Biochemist: The target is a DUF2622 domain-containing protein, with this sequence: MAQFVTRVELLNASSDDYEKLHGEMKKRFFERNISGDDGKTYTLPTATYSIDSSLPIEEVRNSAVSAAAETGKVAWVITSGSTLSWSLPIEQ

The starting antibody Fv, numbered sequentially along each chain, is: VH: QVQLVQSGGGLVQPGGSLRVSCAASGFTFSEYAMDWVRQAPGKGFEWVGRSYDKASGGTTEYAASVRGRFTISRHTSEDLLYLELNTVKTEDTAVYFCARELFVRVGLLFISLGFDIWGQGTMVTVSS VL: DIQMTQSPSSVSASVGDRVIITCRASQGGSSDLAWYQQKPGRAPRLLIYDSDRLKSGVPSRFSGRGSGTEFTLTINSLQPEDFATYYCQQNFGSSVTFGGGTKVEIK

Here is the predicted structure of the unmutated complex.
Amino acid sequence: MAQFVTRVELLNASSDDYEKLHGEMKKRFFERNISGDDGKTYTLPTATYSIDSSLPIEEVRNSAVSAAAETGKVAWVITSGSTLSWSLPIEQ
Amino acid sequence: QVQLVQSGGGLVQPGGSLRVSCAASGFTFSEYAMDWVRQAPGKGFEWVGRSYDKASGGTTEYAASVRGRFTISRHTSEDLLYLELNTVKTEDTAVYFCARELFVRVGLLFISLGFDIWGQGTMVTVSS
Amino acid sequence: DIQMTQSPSSVSASVGDRVIITCRASQGGSSDLAWYQQKPGRAPRLLIYDSDRLKSGVPSRFSGRGSGTEFTLTINSLQPEDFATYYCQQNFGSSVTFGGGTKVEIK
């Protein structure tokens, strides 16, 4: 069980392509926010997602790759399950 | 190597009791939800219950068919999952599998994705 | 209480055939359908989770799709090791429900 963070960059993409990406990531249980140890929820940067899962990290990455493929755009994807430190706004 | 090794089982009379055990190795046991699933001879599968992971509260949940008769518990220091079958009926005759759950947590929601690691199965026969 | 209806209950097929197995849920749920392969005397093996995600190490001839109440497992170009019984599984709330199984037999 780990908290994963995934960043997706779509190449040559419009805002509509990113809206499609966000929908596909949500279908796969990714969130655009992250929970801190303080119990608060923070907003992640653009096209940055979190997921809390018992999945292996490679399968988390592959899930994000699958989501990006639905946009029809070339994508760069990076996933980390390591300790995080952040400066982010609290989500409304 | 990730594995689940089962022990216990055997013959028990209706109304009797029996314990089945499942030993986990190769992963952090407390971080996973663990389940019992049974398969009657020549039949499909029936979910028996879940022991939730520590972060999800470490509670248990049972199928209606066994609630009040079966107990799922863990020996946390030895990475053991138990199923205690009490007041057994002939309908409880089955191979009992322990299984490790793949899951996602979204806020307070626990979302199961299925079972990625299974024990070898333990036969429980309820007969006079 | 979710009911899973799996069809067909059995199929006779030859190596190289395409086999399609269907599961239908009594209610719409999330897309958390899993597919398992079981050989006699063995524990089941997870093939696909979340309706279309291939588990690591499972051959690409297996694929899944579906949403809502209807889901399929497709075996493209059946191999000798694929003769087994296949089960679907879905969650609704905290409950776990399995289909009745589909036995794939050699013709």

Structural biologist: All structures and binding effects here are predictions, so experiments could show something different.

Biochemist: The first candidate combines VH Leu102→Met with VL Tyr49→His. What happens?

Structural biologist: Both original residues rest against target Leu55, and the framework tyrosine also touches and hydrogen-bonds to target Glu59. The candidate is predicted to bind far more weakly than the start, which remains the working design. It has no reliable placement on the target. Disturbed packing around target Leu55 is plausible, but either substitution could be responsible.

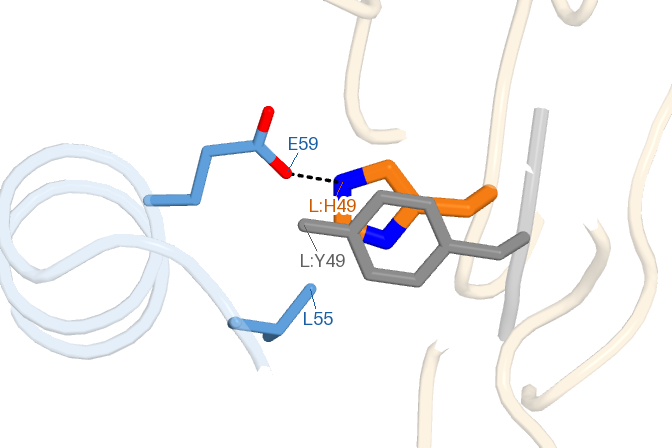
VL Tyr49→His beside target Leu55 and Glu59, with the old side chain gray, the new one orange and target residues blue. Dashes in these pictures mark polar contacts in a single prediction; the description keeps to bonds found in a majority of the models.

Biochemist: What about VL Tyr49→Pro with VL Ser56→Gly?

Structural biologist: Like the tyrosine, VL Ser56 in CDR-L2 touches target Glu59, hydrogen-bonding to it through the serine backbone. Predicted affinity is much lower, and the new contacts are uncertain. Proline removes the aromatic ring and hydroxyl while glycine adds flexibility, which together may unsettle this region.

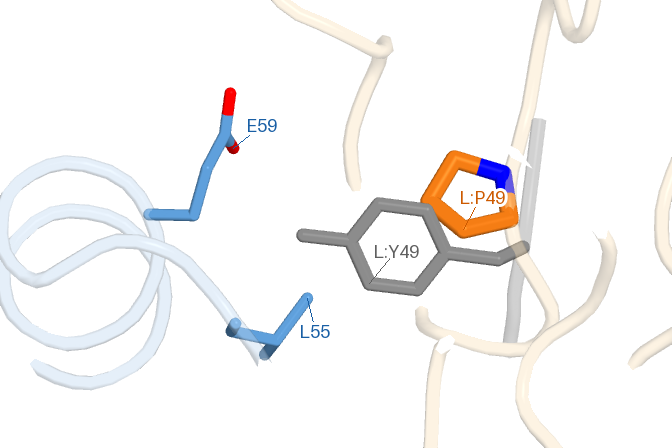
VL Tyr49→Pro with target Leu55 and Glu59.

Biochemist: And VH Leu102→Met paired with VL Asp32→Phe?

Structural biologist: The leucine, in CDR-H3, meets target Leu55, whereas the CDR-L1 aspartate has no consistent target contact. This pair comes out far behind in the prediction, without a dependable binding arrangement. Methionine has now appeared in two large losses, suggesting it fits poorly, though it is never tested alone.

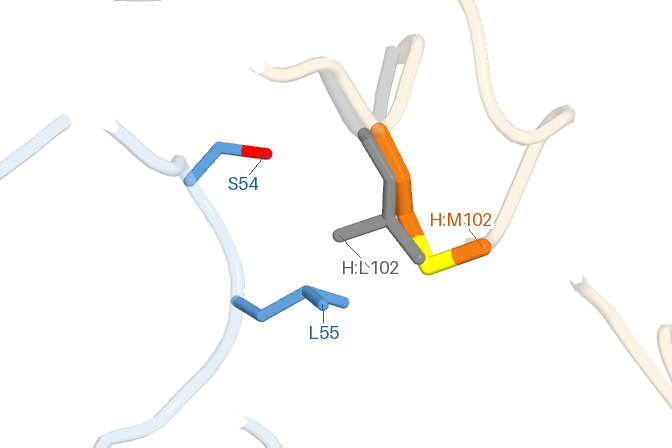
VH Leu102→Met near target Ser54 and Leu55.

Biochemist: How does VH Phe103→Leu fare with VL Tyr49→Glu?

Structural biologist: VH Phe103 in CDR-H3 lies against target Met1 and Ser54, and its backbone hydrogen-bonds to target Ser53 and Ser54. The tyrosine spans target Leu55 and Glu59. The pair is predicted to be neutral and is not kept. Leucine preserves the backbone bonds but loses the packing, and glutamate sits near the like charge of target Glu59. New contacts may compensate: VH Glu31 and VH Phe110 reach target Met1, and VH Val104 reaches target Ser53.

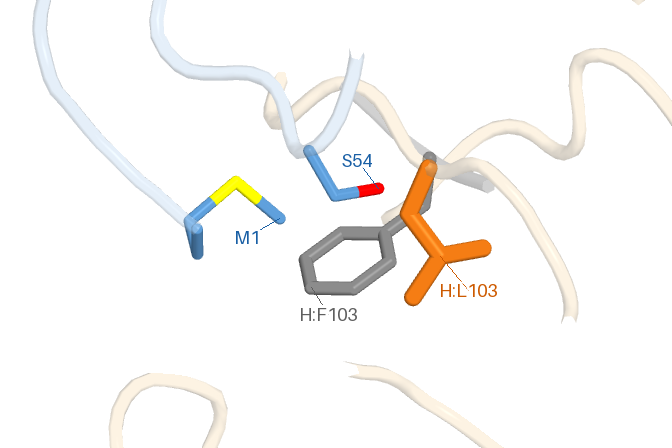
VH Phe103→Leu beside target Met1 and Ser54.

Biochemist: Suppose the substitutions are VH Ile111→Ala and VL Tyr49→Ile.

Structural biologist: VH Ile111 in CDR-H3 touches target Phe29, and the tyrosine touches target Leu55 and Glu59. Computed binding goes down. Alanine still reaches target Phe29, but the new isoleucine only grazes the tyrosine's partners, and VL Ser56 loses its bond to target Glu59. Those losses may contribute, although the neutral glutamate candidate tolerates similar ones, so the smaller alanine could matter too.

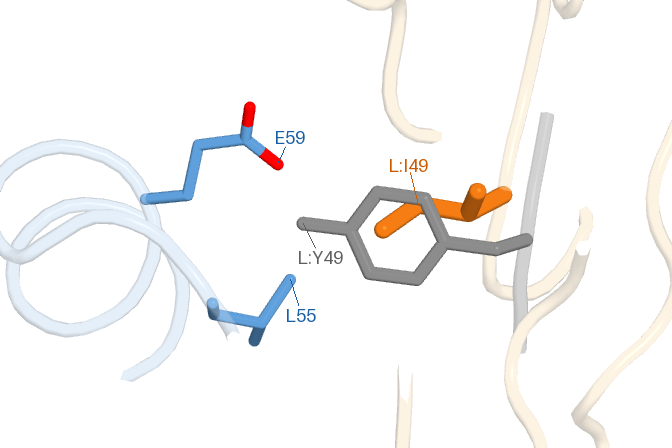
VL Tyr49→Ile near target Leu55 and Glu59.

Biochemist: What about two isomer swaps, VH Leu102→Ile and VH Leu113→Ile?

Structural biologist: Both CDR-H3 leucines contact target Leu55. The swaps are predicted to be strongly deleterious, leaving no trustworthy picture of the complex. Isoleucine is similarly hydrophobic but branches closer to the backbone, so shape probably matters at one or both positions.

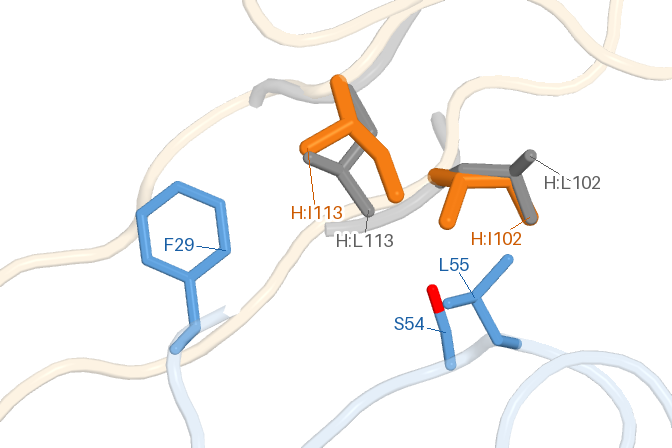
VH Leu102→Ile and VH Leu113→Ile with target Phe29, Ser54 and Leu55.

Biochemist: What do VH Glu31→Leu and VL Ser56→Asp do?

Structural biologist: The CDR-H1 glutamate just brushes target Met1, while the serine touches and bonds to target Glu59. Predicted affinity is about the same, so the working design stays. Leucine makes a backbone-to-backbone hydrogen bond with target Met1. Aspartate still touches target Glu59, but loses the bond and brings like charges together. The gain and cost may cancel.

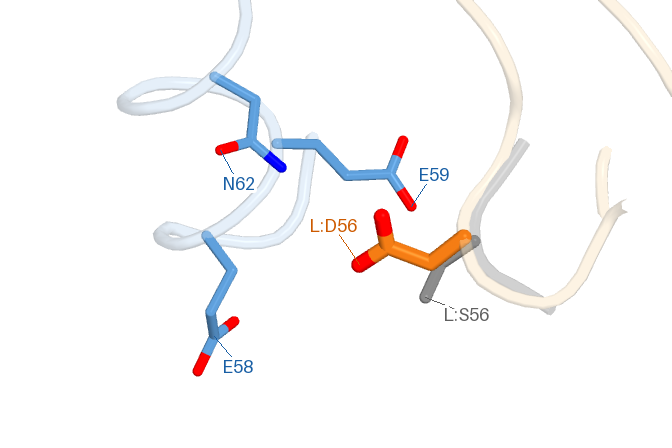
VL Ser56→Asp beside target Glu58, Glu59 and Asn62.

Biochemist: And VH Phe103→Val with VL Asp50→Arg?

Structural biologist: The phenylalanine leans on target Met1 and Ser54, and the CDR-L2 aspartate hardly reaches target Phe29. Computed binding drops sharply. The placement is too uncertain for contacts to explain why. Losing the ring could hurt, as could introducing a long, positive side chain near target Lys27 and Arg28.

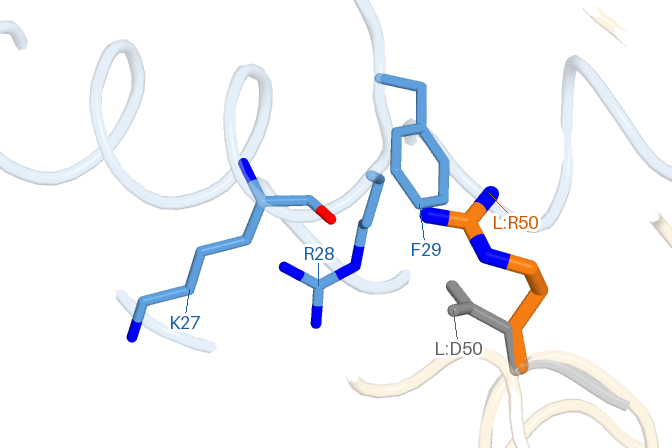
VL Asp50→Arg, overlaid on the earlier design's pose, with target Lys27, Arg28 and Phe29.

Biochemist: How about VH Ala55→Arg with VH Phe103→Tyr?

Structural biologist: The alanine, in CDR-H2, has no lasting target contact, while the phenylalanine has its packing and backbone bonds around target Ser54. This candidate comes out ahead in the prediction and becomes the working design. Tyrosine retains all the phenylalanine's contacts, and arginine only skims target Met1, so the contacts do not explain the gain.

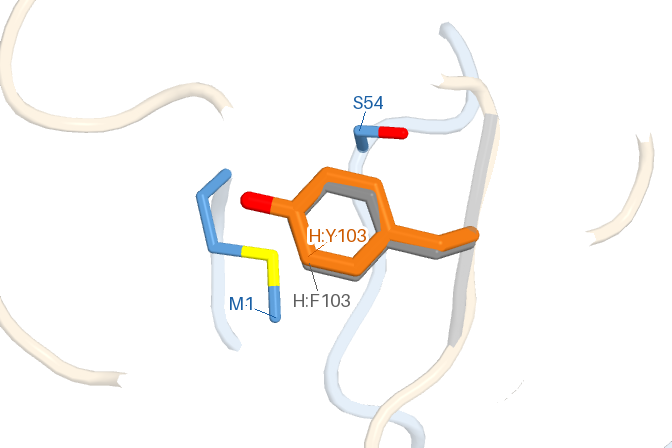
VH Phe103→Tyr with target Met1 and Ser54.

Biochemist: From there, what do VH Val104→Arg and VH Ile111→Met do?

Structural biologist: Both CDR-H3 residues contact target Phe29, and the valine also meets target Ile51. The candidate is predicted to bind much more weakly, with no well-defined arrangement. A long, charged arginine probably suits this hydrophobic patch poorly, though methionine may share the blame.

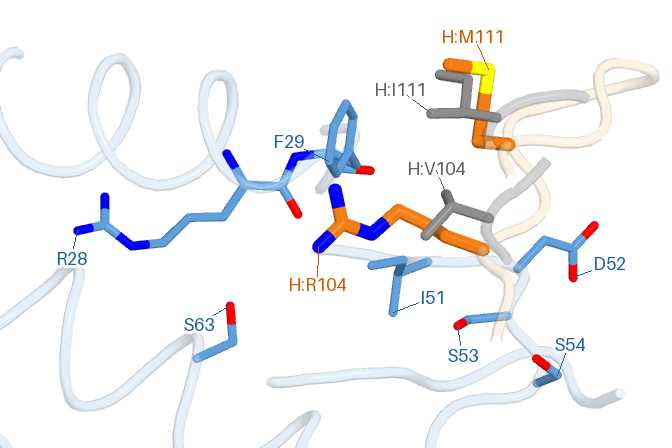
VH Val104→Arg and VH Ile111→Met, overlaid on the earlier design's pose, with target residues including Phe29 and Ile51.

Biochemist: What about VH Arg105→Tyr and VL Arg53→Met?

Structural biologist: VH Arg105 in CDR-H3 touches target Met1 and pairs its backbone with that of target Asp52. In the working design, VL Arg53 in CDR-L2 touches target Arg28 and Ser63, hydrogen-bonding to the serine. Predicted affinity is higher, and both substitutions are carried forward. Tyrosine keeps the old contacts, methionine settles against Asn62 and Ser63 on a target helix, and VH Arg55 gains a salt bridge to target Asp52. That bridge may help, as may removing a positive charge beside target Arg28, but the contributions cannot be separated.

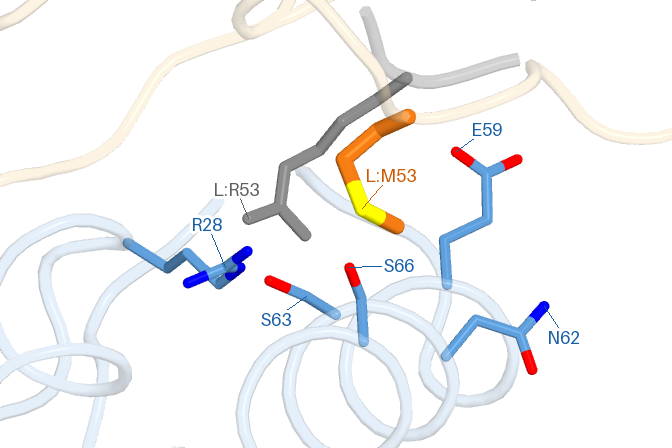
VL Arg53→Met among target Arg28, Glu59, Asn62, Ser63 and Ser66.

Biochemist: Suppose VH Tyr103→Phe restores the original ring, alongside VL Lys55→Arg.

Structural biologist: The tyrosine rests on target Met1 and Ser54, and the CDR-L2 lysine forms a salt bridge with target Glu59. The pair is predicted to be beneficial and enters the working design. Both positions keep their contacts, and VH Tyr32 gains a hydrogen bond to the backbone of target Met1. Arginine's broad charged group may engage the glutamate better. Since both rings appear in improved candidates, the hydroxyl at VH position 103 seems dispensable.

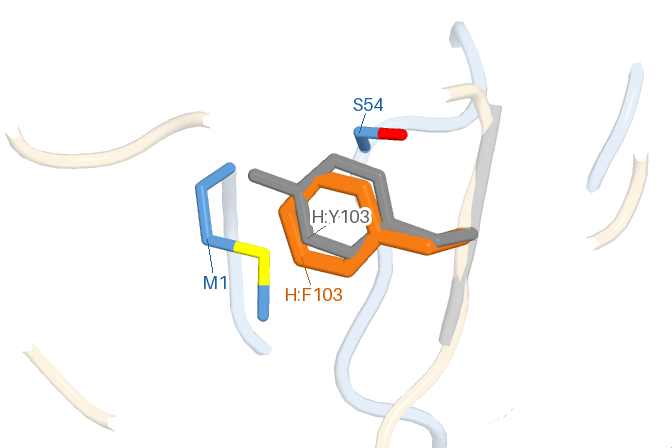
VH Tyr103→Phe beside target Met1 and Ser54.

Biochemist: How do VH Tyr32→Glu and VH Phe103→Ile fare?

Structural biologist: Both rings touch target Ser54 and engage target Met1, the CDR-H1 tyrosine through its hydrogen bond. The candidate comes out behind in the prediction. The hydrogen bonds survive, but neither replacement packs against target Ser54. VH Val104 also loses target Ser53, and VH Leu113 loses target Phe29, suggesting a looser fit without the rings.

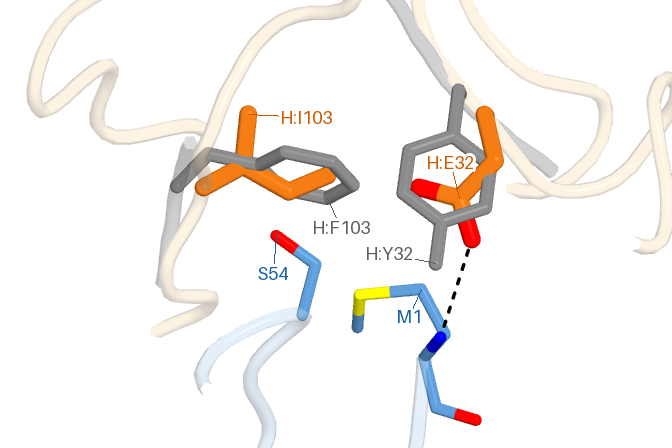
VH Phe103→Ile and VH Tyr32→Glu with target Met1 and Ser54.

Biochemist: And VH Leu102→His with VL Arg55→Tyr?

Structural biologist: The leucine sits against target Leu55, and the arginine pairs with target Glu59. Computed binding goes down steeply, and no reliable complex emerges. Histidine is more polar than leucine and tyrosine cannot supply the salt bridge, so both could plausibly contribute.

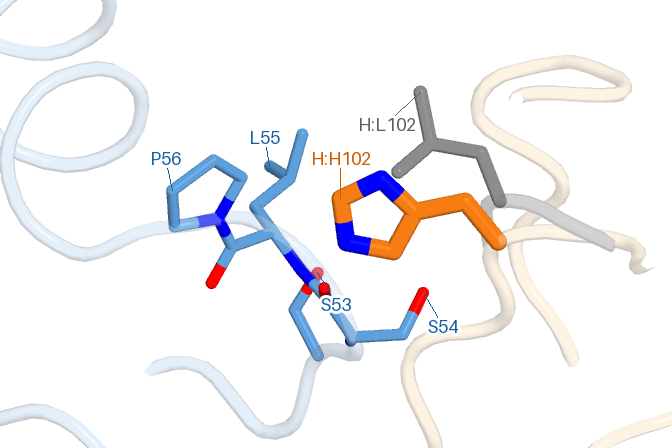
VH Leu102→His, overlaid on the earlier design's pose, with target Ser53, Ser54, Leu55 and Pro56.

Biochemist: What happens with VH Tyr105→Ile and VL Ser56→Arg?

Structural biologist: The tyrosine contacts target Met1 and Asp52, and the serine now bonds to target Glu59 through both backbone and side chain. Predicted affinity is lower. Isoleucine preserves the tyrosine's contacts, but arginine leaves target Glu59 for Pro56 despite its complementary charge. Hydrogen bonds from VH Tyr32 to target Met1 and VH Phe103 to target Ser53 also disappear. The lost bonds are a likely cause.

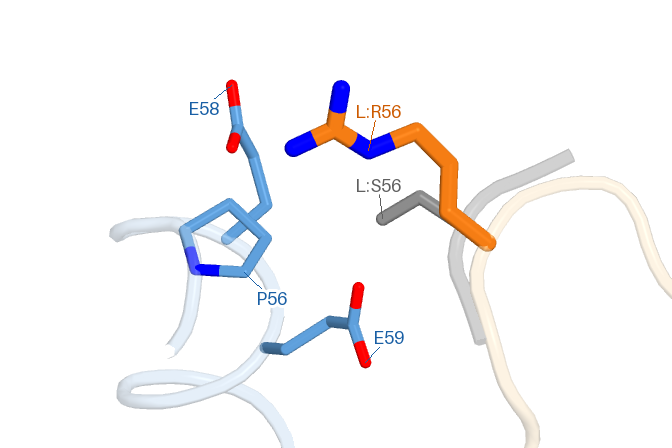
VL Ser56→Arg near target Pro56, Glu58 and Glu59.

Biochemist: What about VH Phe103→Asn with VL Ser56→Tyr?

Structural biologist: The phenylalanine covers target Met1 and Ser54, while the serine holds target Glu59. This pair is predicted to be deleterious. Asparagine retains only backbone bonds to target Ser54, tyrosine retains only the backbone bond to target Glu59, and VH Tyr32 loses its bond to target Met1. Reduced side-chain contact probably contributes.

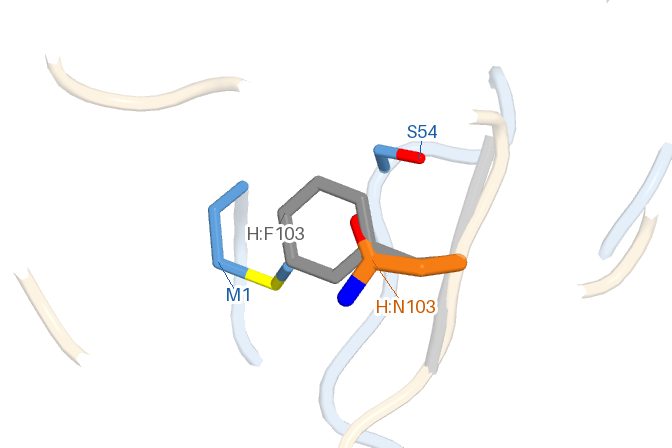
VH Phe103→Asn beside target Met1 and Ser54.

Biochemist: How does VH Leu102→Ile do with VH Phe103→Val?

Structural biologist: The leucine meets target Leu55, and its neighbor meets target Met1 and Ser54. The candidate falls far behind in the prediction. Isoleucine makes only glancing contact with target Ser54 and Leu55, and valine keeps just the backbone bonds. Adjacent side chains branching close to the backbone may fit this target loop badly.

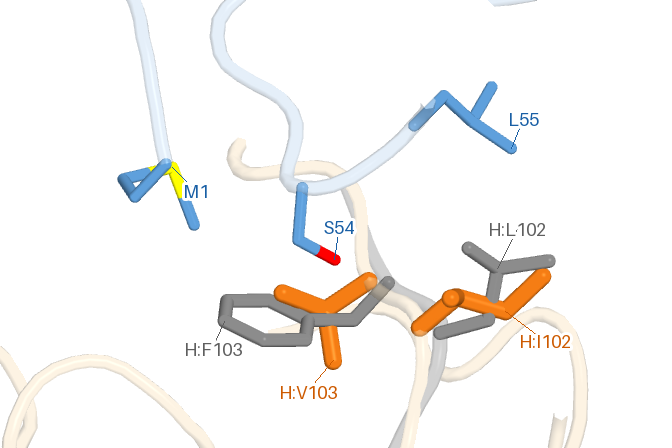
VH Phe103→Val and VH Leu102→Ile with target Met1, Ser54 and Leu55.

Biochemist: And VH Phe103→Val with VL Asp50→Gly?

Structural biologist: The ring again starts against target Met1 and Ser54, with the aspartate at the fringe of target Phe29. The candidate is predicted to bind more weakly. Valine keeps the backbone bonds and touches target Met1 but loses packing against target Ser54, while glycine makes no stable contact. The loss is milder than in the other valine candidates, hinting that their accompanying substitutions add to the damage.

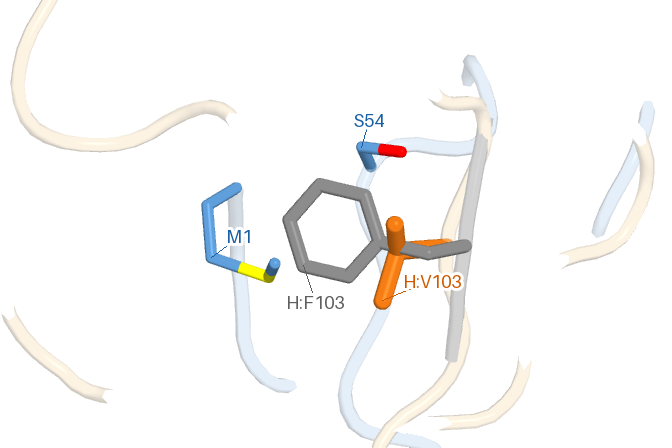
VH Phe103→Val near target Met1 and Ser54.

Biochemist: Which design is best overall?

Structural biologist: The working design carrying VH Ala55→Arg, VH Arg105→Tyr, VL Arg53→Met and VL Lys55→Arg, with VH Phe103 restored. It is predicted to bind much more tightly than the start, with a confidently modelled interface. Its sequence is: VH: QVQLVQSGGGLVQPGGSLRVSCAASGFTFSEYAMDWVRQAPGKGFEWVGRSYDKRSGGTTEYAASVRGRFTISRHTSEDLLYLELNTVKTEDTAVYFCARELFVYVGLLFISLGFDIWGQGTMVTVSS VL: DIQMTQSPSSVSASVGDRVIITCRASQGGSSDLAWYQQKPGRAPRLLIYDSDMLRSGVPSRFSGRGSGTEFTLTINSLQPEDFATYYCQQNFGSSVTFGGGTKVEIK

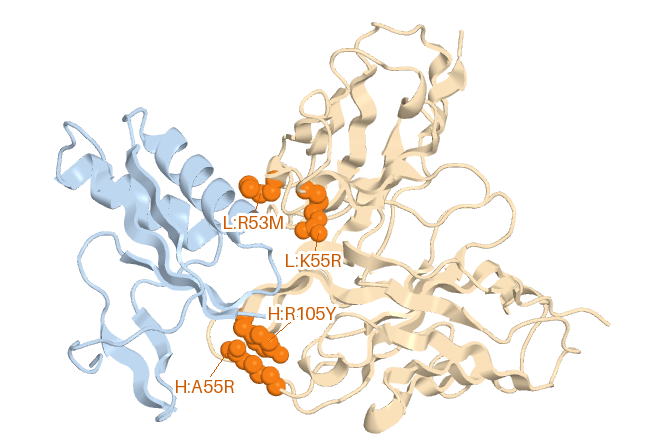
The whole final complex, with the target pale blue, the binder pale orange and side chains that differ from the start as orange spheres.

Biochemist: So what does this target want from a binder?

Structural biologist: The predictions favor a CDR-H3 whose backbone hydrogen-bonds to target Asp52, Ser53 and Ser54, with hydrophobic side chains around it. VH Leu102 and VH Leu113 cover target Leu55, while VH Val104, Val106, Ile111 and Leu113 gather around target Phe29. An aromatic ring is favored at VH position 103, although leucine is tolerated in one pairing. VH Tyr32 and VH Tyr105 engage target Met1, and VH Arg55 offers target Asp52 a positive charge.

On the target helix, they favor surrounding Glu59 with positive VL Arg55 and hydrogen-bonding VL Tyr49 and VL Ser56, with uncharged VL Met53 against target Asn62 and Ser63.

Because the substitutions come in pairs, individual preferences remain inferences. The clearest warning is against replacing VH Leu102, since every candidate that does so suffers a large predicted loss. The predictions also discourage arginine at VH position 104, valine, isoleucine or asparagine at VH position 103, bulky residues at VL position 56, and giving up the positive charge at VL position 55.